# Side-chain preferences of a minibinder against a glyoxalase-like domain

A tryptophan in a loop of the target, followed closely by a proline and a methionine, gave the binding site its most distinctive feature. The target was a Glyoxalase/Bleomycin resistance-like N-terminal domain-containing protein, and the site extended from this loop across its strands.

Target sequence: MPRVSHFDIPVDDPARAQKFYEEVFDWKFDKWDGPMDYWLVKTGDDEPGINGGLSKRIPGQMGITNTINVPSVDEFTKKVIEKGGQLIVPKIAISKIGWFAQCMDTEGNAFGIIEMNEKAE

Starting binder sequence: QPSKIFSKKEVAFIMILFAANRFGTASINLKILLENGDDNKEDERELKEAIEMAKIAMKYLEKEYLQ

Structure prediction before any mutation:
Amino acid sequence: MPRVSHFDIPVDDPARAQKFYEEVFDWKFDKWDGPMDYWLVKTGDDEPGINGGLSKRIPGQMGITNTINVPSVDEFTKKVIEKGGQLIVPKIAISKIGWFAQCMDTEGNAFGIIEMNEKAE
Amino acid sequence: QPSKIFSKKEVAFIMILFAANRFGTASINLKILLENGDDNKEDERELKEAIEMAKIAMKYLEKEYLQ
């Protein structure tokens, strides 16, 4: 069943935003040490829930971006288009993780879809 | 060190999804900016940088985190 598995929060001030979510919800942040500024967000340990991330806003980015797990990127890309959405990033392989596509809904919101498969290449 | 509160697989998953989504959002926002005739050179530069950094990050994650 397709469900949201990831979210990305765009912010103007990462330190201010992190403090807010830590103080209100006790979320934990860990800064990625790779080539992009990104803070991984853990929202719980053993409870049902999803994790996400936080990053500096880029021009024109308005809101949170969800990523939805799907059983098939090919089939759900077709469904998105058939139901009035758009394809922004066509299917790409993410080695050893799965296939990804980025779509836009009928309201102009971007979202990702991911098909998990360790054999993706 | 990638993270003290996330496993290596969790970091790779989260970061790949972020980078792929950032690539798409930056690409469409750049397309819209150019189609509207917006002469905002700073926004254009930031969006082009975001596209390139997203591509670099995906390659980095495949090389360093996925085995």
């Amino acid at each position: 069943m397709p469900r949201v598995s990831h979210f990305d929060i765009p912010v103007d001030d990462p330190a201010r935003a992190q403090k807010f979510y830590e103080e209100v919800f006790d979320w934990k942040f860990d800064k990625w040490d790779g080539p992009m500024d990104y803070w991984l967000v853990k929202t719980g340990d053993d409870e049902p829930g999803i994790n996400g991330g936080l990053s500096k806003r880029i021009p024109g980015q308005m809101g949170i971006t969800n990523t939805i797990n799907v059983p098939s990127v090919d089939e759900f890309t077709k469904k998105v288009i058939e139901k009035g959405g758009q394809l922004i990033v066509p299917k790409i392989a993410i080695s050893k993780i799965g296939w990804f596509a980025q779509c836009m809904d009928t309201e102009g919101n971007a979202f990702g879809i991911i098909e998990m498969n360790e054999k993706a290449e | 060190q990638p993270s003290k509160i996330f496993s290596k697989k969790e970091v790779a998953f989260i970061m790949i999804l972020f980078a792929a989504n950032r690539f798409g959002t930056a690409s469409i926002n750049l397309k819209i900016l150019l189609e509207n005739g917006d002469d905002n050179k700073e926004d254009e530069r930031e969006l082009k940088e975001a596209i390139e950094m997203a591509k670099i990050a995906m390659k980095y994650l495949e090389k360093e985190y996925l085995q």

The 67-residue binder laid its first helix across the strands, while its second helix met the target loops carrying Trp32 and Pro59. Its N-terminal loop ran beside target Asp30 and Lys42. Each candidate was made from the best design so far, the incumbent, and compared with it. All structures and outcomes described here were predicted by computation, and none was tested by experiment.

(1) Against the target, the Phe18Asn form was predicted to perform far worse than the starting design. Phe18, in the first helix, had rested against target Asp8, Met36, Tyr38 and Ser55. With asparagine the binder could not be placed reliably, which suggested that a small polar amide was a poor substitute for the ring in this partly hydrophobic patch.

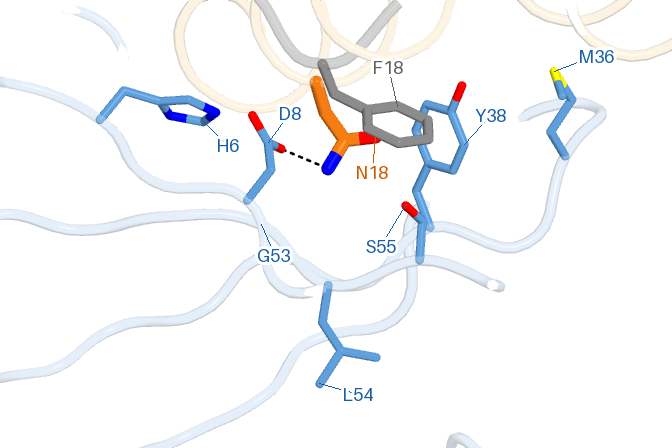
Phe18Asn is shown with the old side chain in gray, the new one in orange and target residues, including Asp8, Met36, Tyr38 and Ser55, in blue. Only one of the repeated predictions is pictured each time, with dashes for its possible hydrogen bonds; a bond that most other predictions lack is treated as absent in the text.

(2) What Leu17Gly did to predicted binding, relative to the incumbent, was reduce it sharply. Leu17 had reached from the first helix to target His6, Thr67, Phe100 and Ile114, whereas glycine only grazed Phe100. Removing the side chain probably left a cavity and may also have loosened the helix.

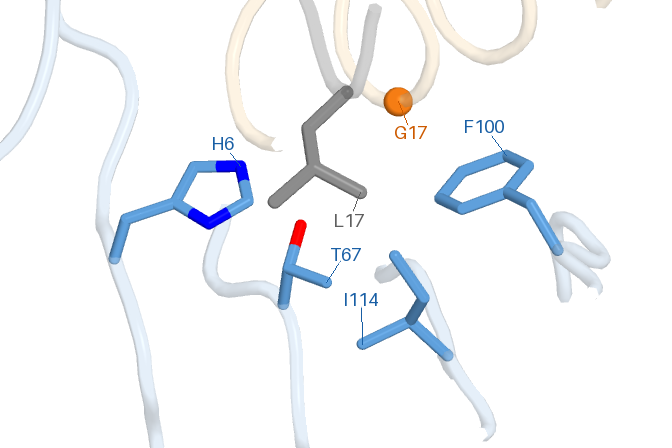
Leu17Gly is shown with target His6, Thr67, Phe100 and Ile114.

(3) The binder with Ile5Val was a much weaker predicted hit than the incumbent. In the N-terminal loop, Ile5 had lain against target Lys28, Asp30 and Lys42, with a backbone hydrogen bond to Lys42. The valine form yielded no dependable model of the complex, so insufficient side-chain reach remained only a possible explanation.

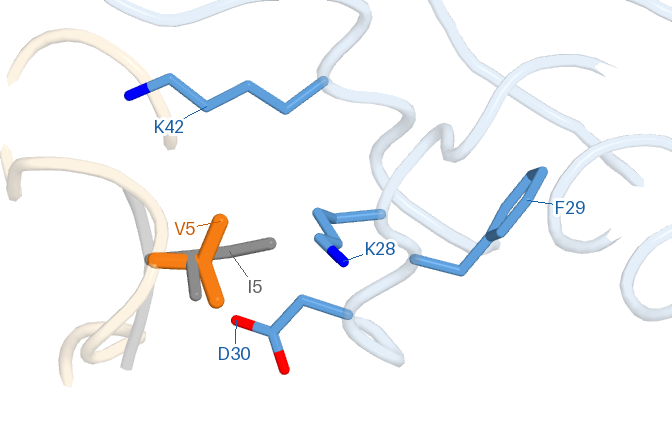
Ile5Val is shown with target Lys28, Asp30 and Lys42.

(4) The Leu17Val form was predicted to perform better than the incumbent, and replaced it. Of leucine's target partners, valine kept only Phe100. Elsewhere, binder Phe13 gained target Ile114 and binder Phe18 lost target Asp8, among other shifts. The contacts did not clearly explain the gain, although a compact hydrophobic group may have let the helix settle more comfortably.

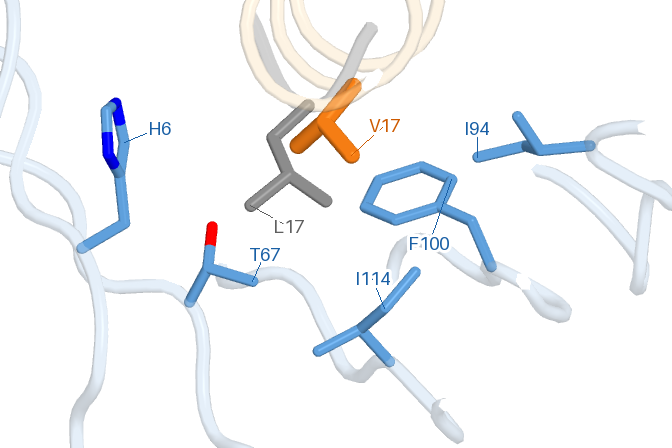
Leu17Val is shown with target His6, Thr67, Phe100 and Ile114.

(5) The effect of Ile5Phe on computed binding was to improve it, and the mutation was carried forward. Phenylalanine met the same target residues as isoleucine, namely Lys28, Asp30 and Lys42. Together with the valine result, this suggested that a larger side chain better covered the hydrocarbon stems of the lysines, which offer nonpolar surface despite their charged tips.

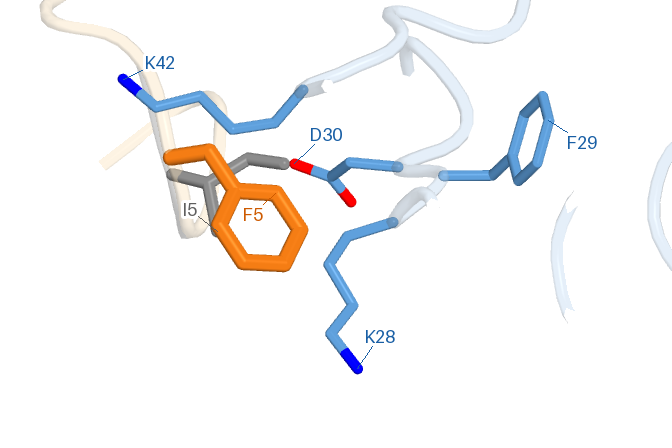
Ile5Phe is shown with target Lys28, Asp30 and Lys42.

(6) The binder with Val17Phe was a weaker predicted hit, so valine stayed. The ring touched target Phe100 just as valine had, and the contacts revealed no obvious penalty. Since valine had also outperformed leucine, while glycine had fared badly, the position appeared to suit a modest hydrophobic volume.

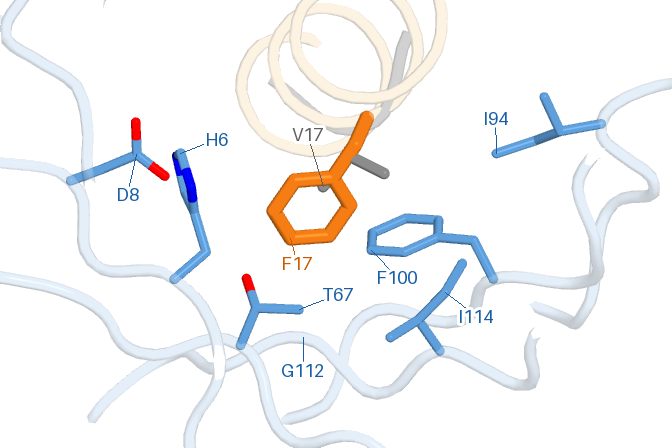
Val17Phe is shown with target His6, Thr67, Phe100 and Ile114.

(7) Against the target, the Ala57Val form performed better in the predictions and became the incumbent. Alanine, in the second helix, had touched target Met36, while valine also reached Trp32, plausibly adding hydrophobic packing against the indole. Contacts in the first helix changed too: Val17 exchanged target Phe100 for Thr67, and Phe18 and Asn21 regained target Asp8 and Thr65, respectively.

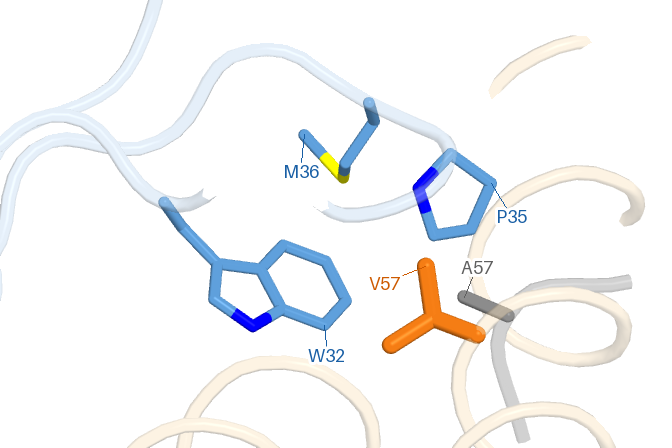
Ala57Val is shown with target Trp32, Pro35 and Met36.

(8) What Phe23Tyr + Asp43Leu + Tyr65Asp did to modelled binding was reduce it, and the candidate was set aside. In the first helix, Tyr23 only brushed target Val89, against which phenylalanine had packed. In the second, Leu43 kept contact with target Pro59, but Asp65 lacked tyrosine's hydrogen bond to target Trp32. Binder Asn21 also lost its hydrogen bond to target Thr67. These losses may have mattered, but no single mutation could be blamed.

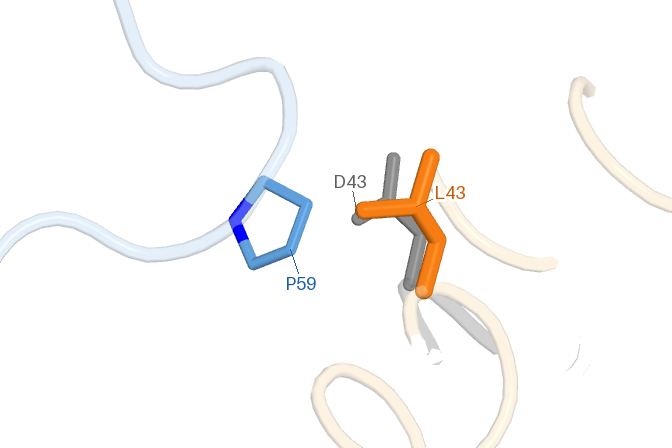
Asp43Leu is shown with target Pro59.

(9) The binder with Arg22Tyr was a predicted hit comparable to the incumbent, which was retained. From the first helix, arginine had formed hydrogen bonds to target Ser55 and the backbone of target Lys56. Tyrosine gave these up, kept the contact with target Ile58 and added Met36, so nonpolar packing seemingly offset the lost polar bonds.

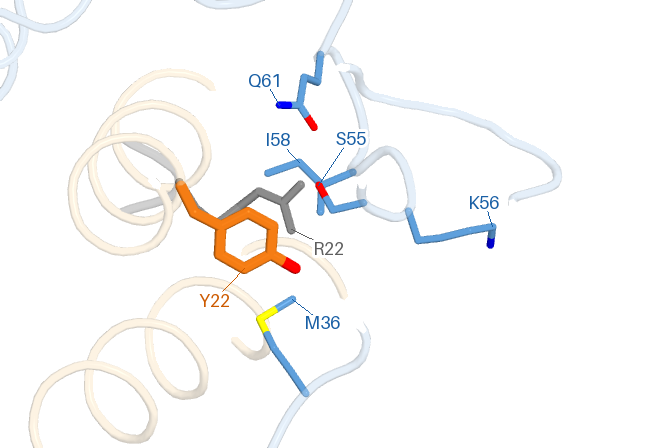
Arg22Tyr is shown with target Met36, Ser55, Lys56 and Ile58.

(10) The Met15Glu form was predicted to perform far worse than the incumbent. Methionine, in the first helix, had nestled against target Trp32 and Tyr38. Glutamate still touched Trp32 and even formed a hydrogen bond to it, but lost Tyr38. That bond probably could not repay the cost of drawing a carboxylate out of water into aromatic surroundings.

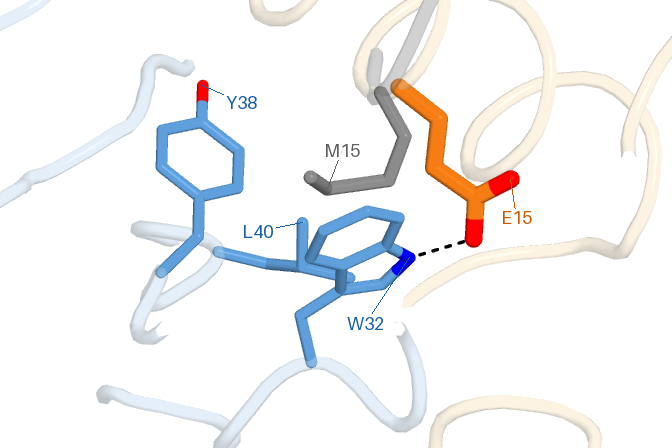
Met15Glu is shown with target Trp32, Tyr38 and Leu40.

(11) Ile28Leu did essentially nothing to predicted binding, and the incumbent stood. Either isomer at this first-helix position leaned on target Ile88, consistent with a hydrophobic contact that was indifferent to where the side chain branched.

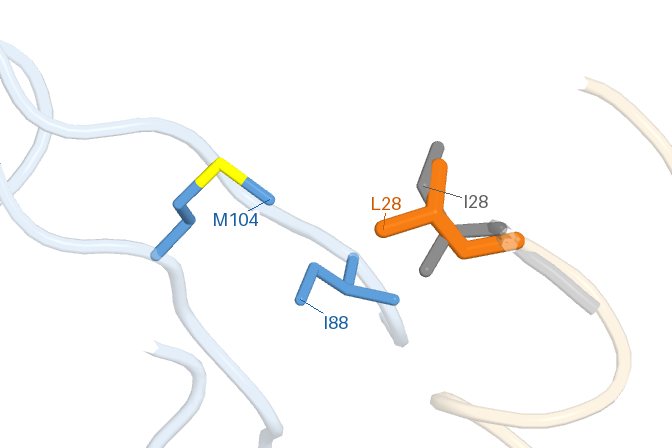
Ile28Leu is shown with target Ile88 and Met104.

(12) The binder with Met15Pro was a far weaker predicted hit than the incumbent. No trustworthy placement emerged, so its contacts could not be read. Proline lacks both methionine's reach toward target Trp32 and Tyr38 and the backbone amide hydrogen that supports a helix, and either deficit could have contributed.

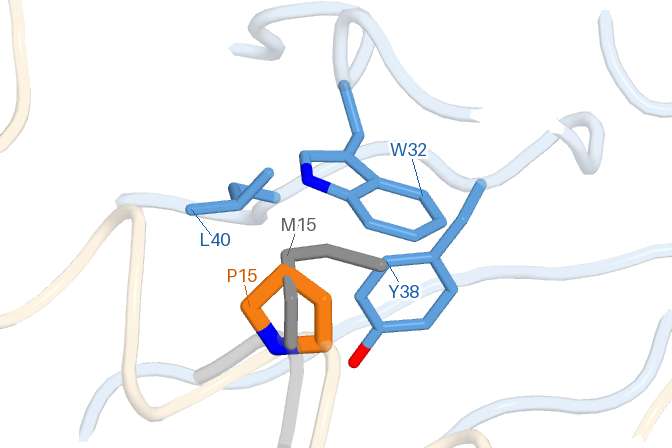
Met15Pro is shown with target Trp32, Tyr38 and Leu40.

(13) Against the target, the Ile14Lys + Ile28Leu + Leu61Val form was predicted to perform better, and all three mutations were carried forward. In the first helix, Lys14 kept isoleucine's packing against target His6 and Leu40, lost Tyr38, and added hydrogen bonds to His6 and the backbone of Asn51. Binder Leu28 still met target Ile88, and Val61, in the second helix, still met target Trp32. Binder Tyr60 also gained a hydrogen bond to the backbone of target Asp33. Lysine's nonpolar stem and bonding tip offered a plausible explanation, but only Ile28Leu had been examined alone, and the gain belonged to the set.

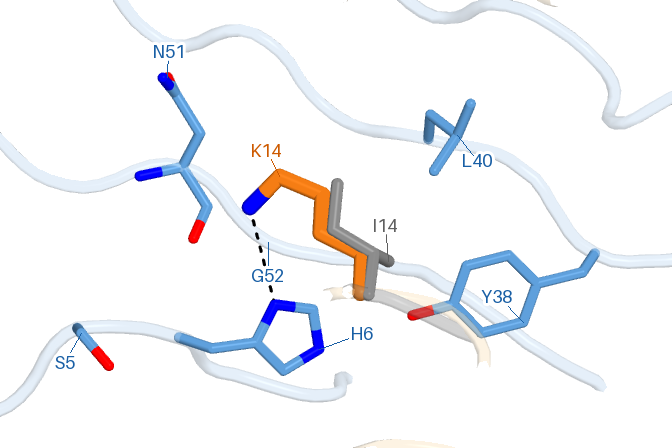
Ile14Lys is shown with target His6, Tyr38, Leu40 and Asn51.

(14) The effect of Asp43Gly on computed binding was to reduce it greatly. Aspartate, in the second helix, had rested on target Pro59, whereas glycine held no persistent contact. More distant interactions also disappeared, including the bond from binder Lys14 to target Asn51, so added flexibility may have disturbed the seating of the whole binder.

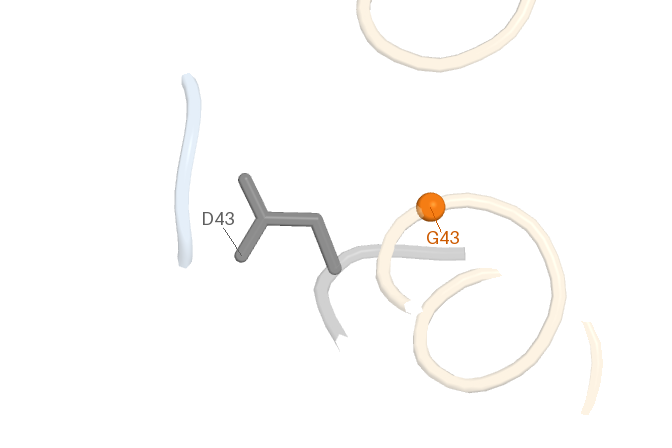
Asp43Gly is shown with the old binder laid onto the new pose and no target residue near enough to be drawn.

(15) The binder with Glu46Lys was a comparable predicted hit and did not displace the incumbent. Both side chains lay against target Pro59 from the second helix. Tolerance of the reversal suggested that the sign of the charge mattered little there.

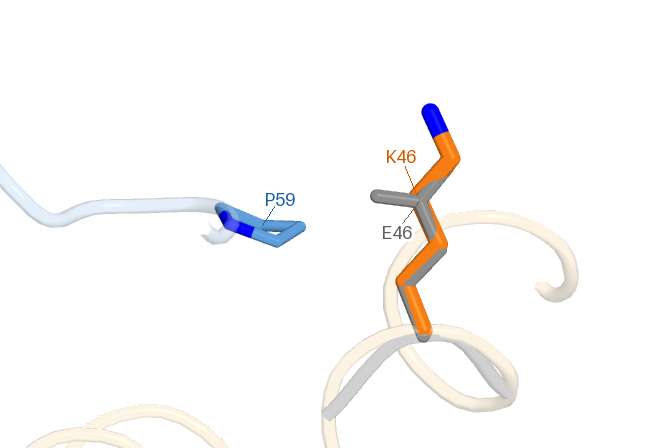
Glu46Lys is shown with target Pro59.

(16) The Ile16Leu form was predicted to perform on a par with the incumbent, which stayed. Leucine, in the first helix, preserved the contact with target Ile94 but lost Ile97, implying that the latter contributed little at this position.

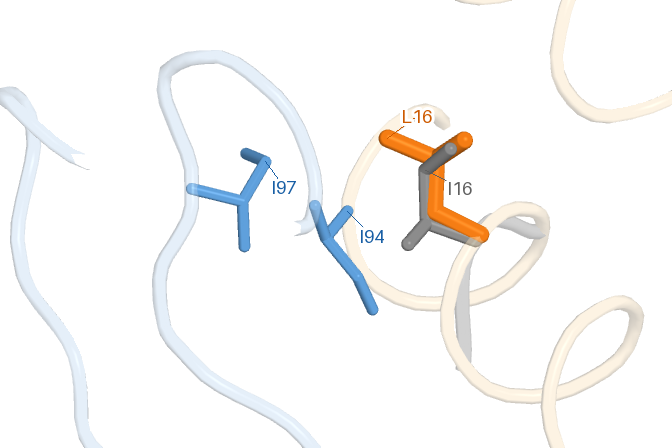
Ile16Leu is shown with target Ile94 and Ile97.

(17) Ile56Lys left modelled binding essentially unchanged and was not adopted. Lysine, like isoleucine, sat against target Pro35 from the second helix, presumably using its methylene chain while its charge remained in water.

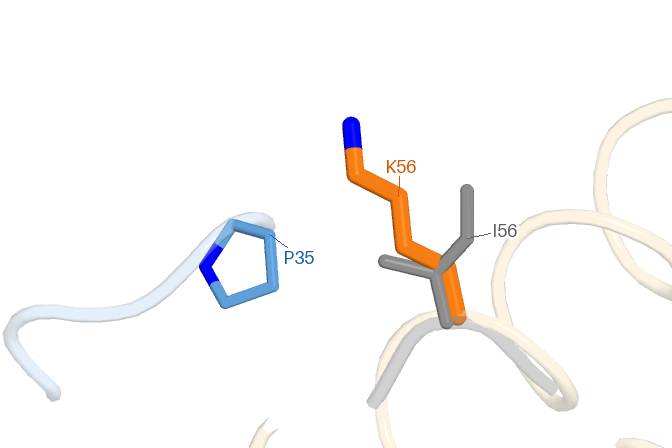
Ile56Lys is shown with target Pro35.

(18) The binder with Phe13His was a predicted hit of similar strength, and the incumbent remained. Histidine, in the first helix, kept target Met116 and traded Ile114 for Ile97, while binder Val61 lost touch with target Trp32. A smaller, more polar ring appeared adequate here.

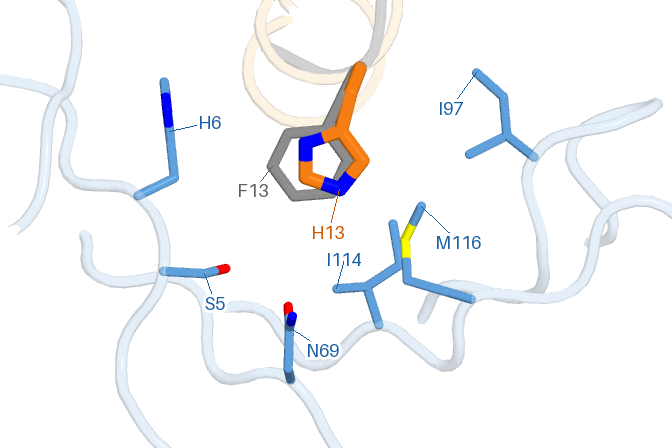
Phe13His is shown with target Ile97, Ile114 and Met116.

(19) Against the target, the Phe6Pro + Phe13Tyr + Gly24Lys form was predicted to perform far worse than the incumbent. Phe6, in the N-terminal loop, had spanned target Leu40, Val41, Lys42 and Asn51. Proline kept only Leu40, and binder Ser3 and Lys4 lost their hydrogen bonds to target Asp30. In the first helix, Tyr13 kept its packing and added a hydrogen bond to target Ser5, while Lys24 pressed on target Ile88 and Val89, which glycine had scarcely reached. Release of the loop was a likely cause, although the mutations were not separated.

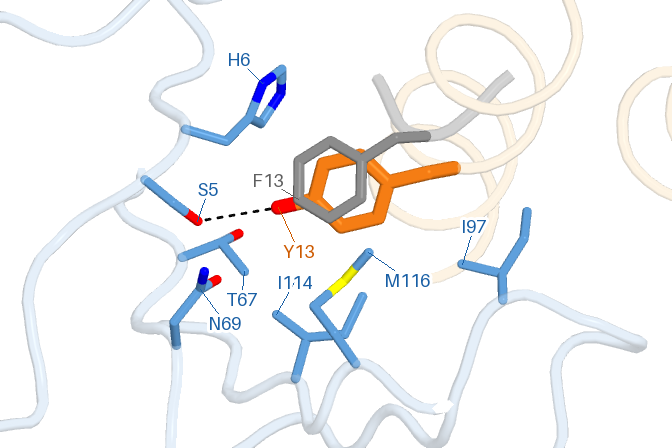
Phe13Tyr is shown with target Ser5, Ile114 and Met116.

The best design overall was candidate 13, which differed from the start by Ile5Phe + Ile14Lys + Leu17Val + Ile28Leu + Ala57Val + Leu61Val. Its predicted binding was far better than that of the starting design, and its interface was modelled with confidence.

Final binder sequence: QPSKFFSKKEVAFKMIVFAANRFGTASLNLKILLENGDDNKEDERELKEAIEMAKIVMKYVEKEYLQ

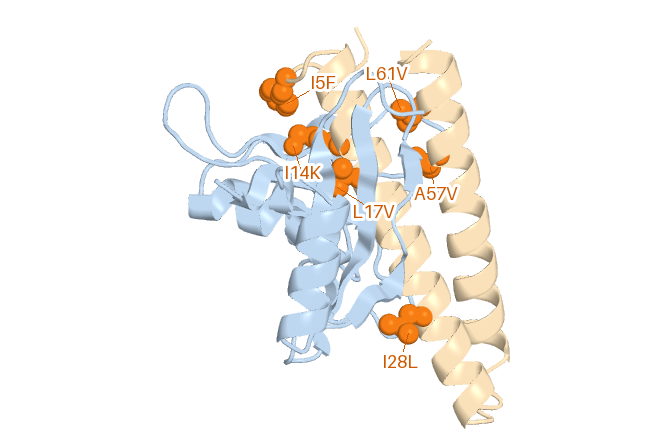
The whole final complex is shown with the target in pale blue, the binder in pale orange and the side chains that differ from the start as orange spheres.

Taken together, the predictions favored an interface carried by hydrophobic side chains of well-matched size. In the binder's N-terminal loop, this meant phenylalanine at position 5, against target Lys28 and Lys42, and probably at position 6. In the first helix, it meant methionine at 15 beside target Trp32 and Tyr38, a compact valine at 17, and phenylalanine at 18 against target Met36 and Tyr38. In the second, valine at 57 was preferred to alanine beside target Trp32. Lysine at binder position 14 was supported only as part of a combination, and the hydrogen bonds from binder Asn21 and Thr25 to target Gln102 were present in the best design but never probed directly.

Binder positions 13, 16, 22, 28, 46 and 56 each tolerated a substitution that preserved some packing. The predictions disfavored a shorter side chain at 5, a negative charge or proline at 15, a bulky ring at 17, a small polar residue at 18, and glycine at the helical positions 17 and 43.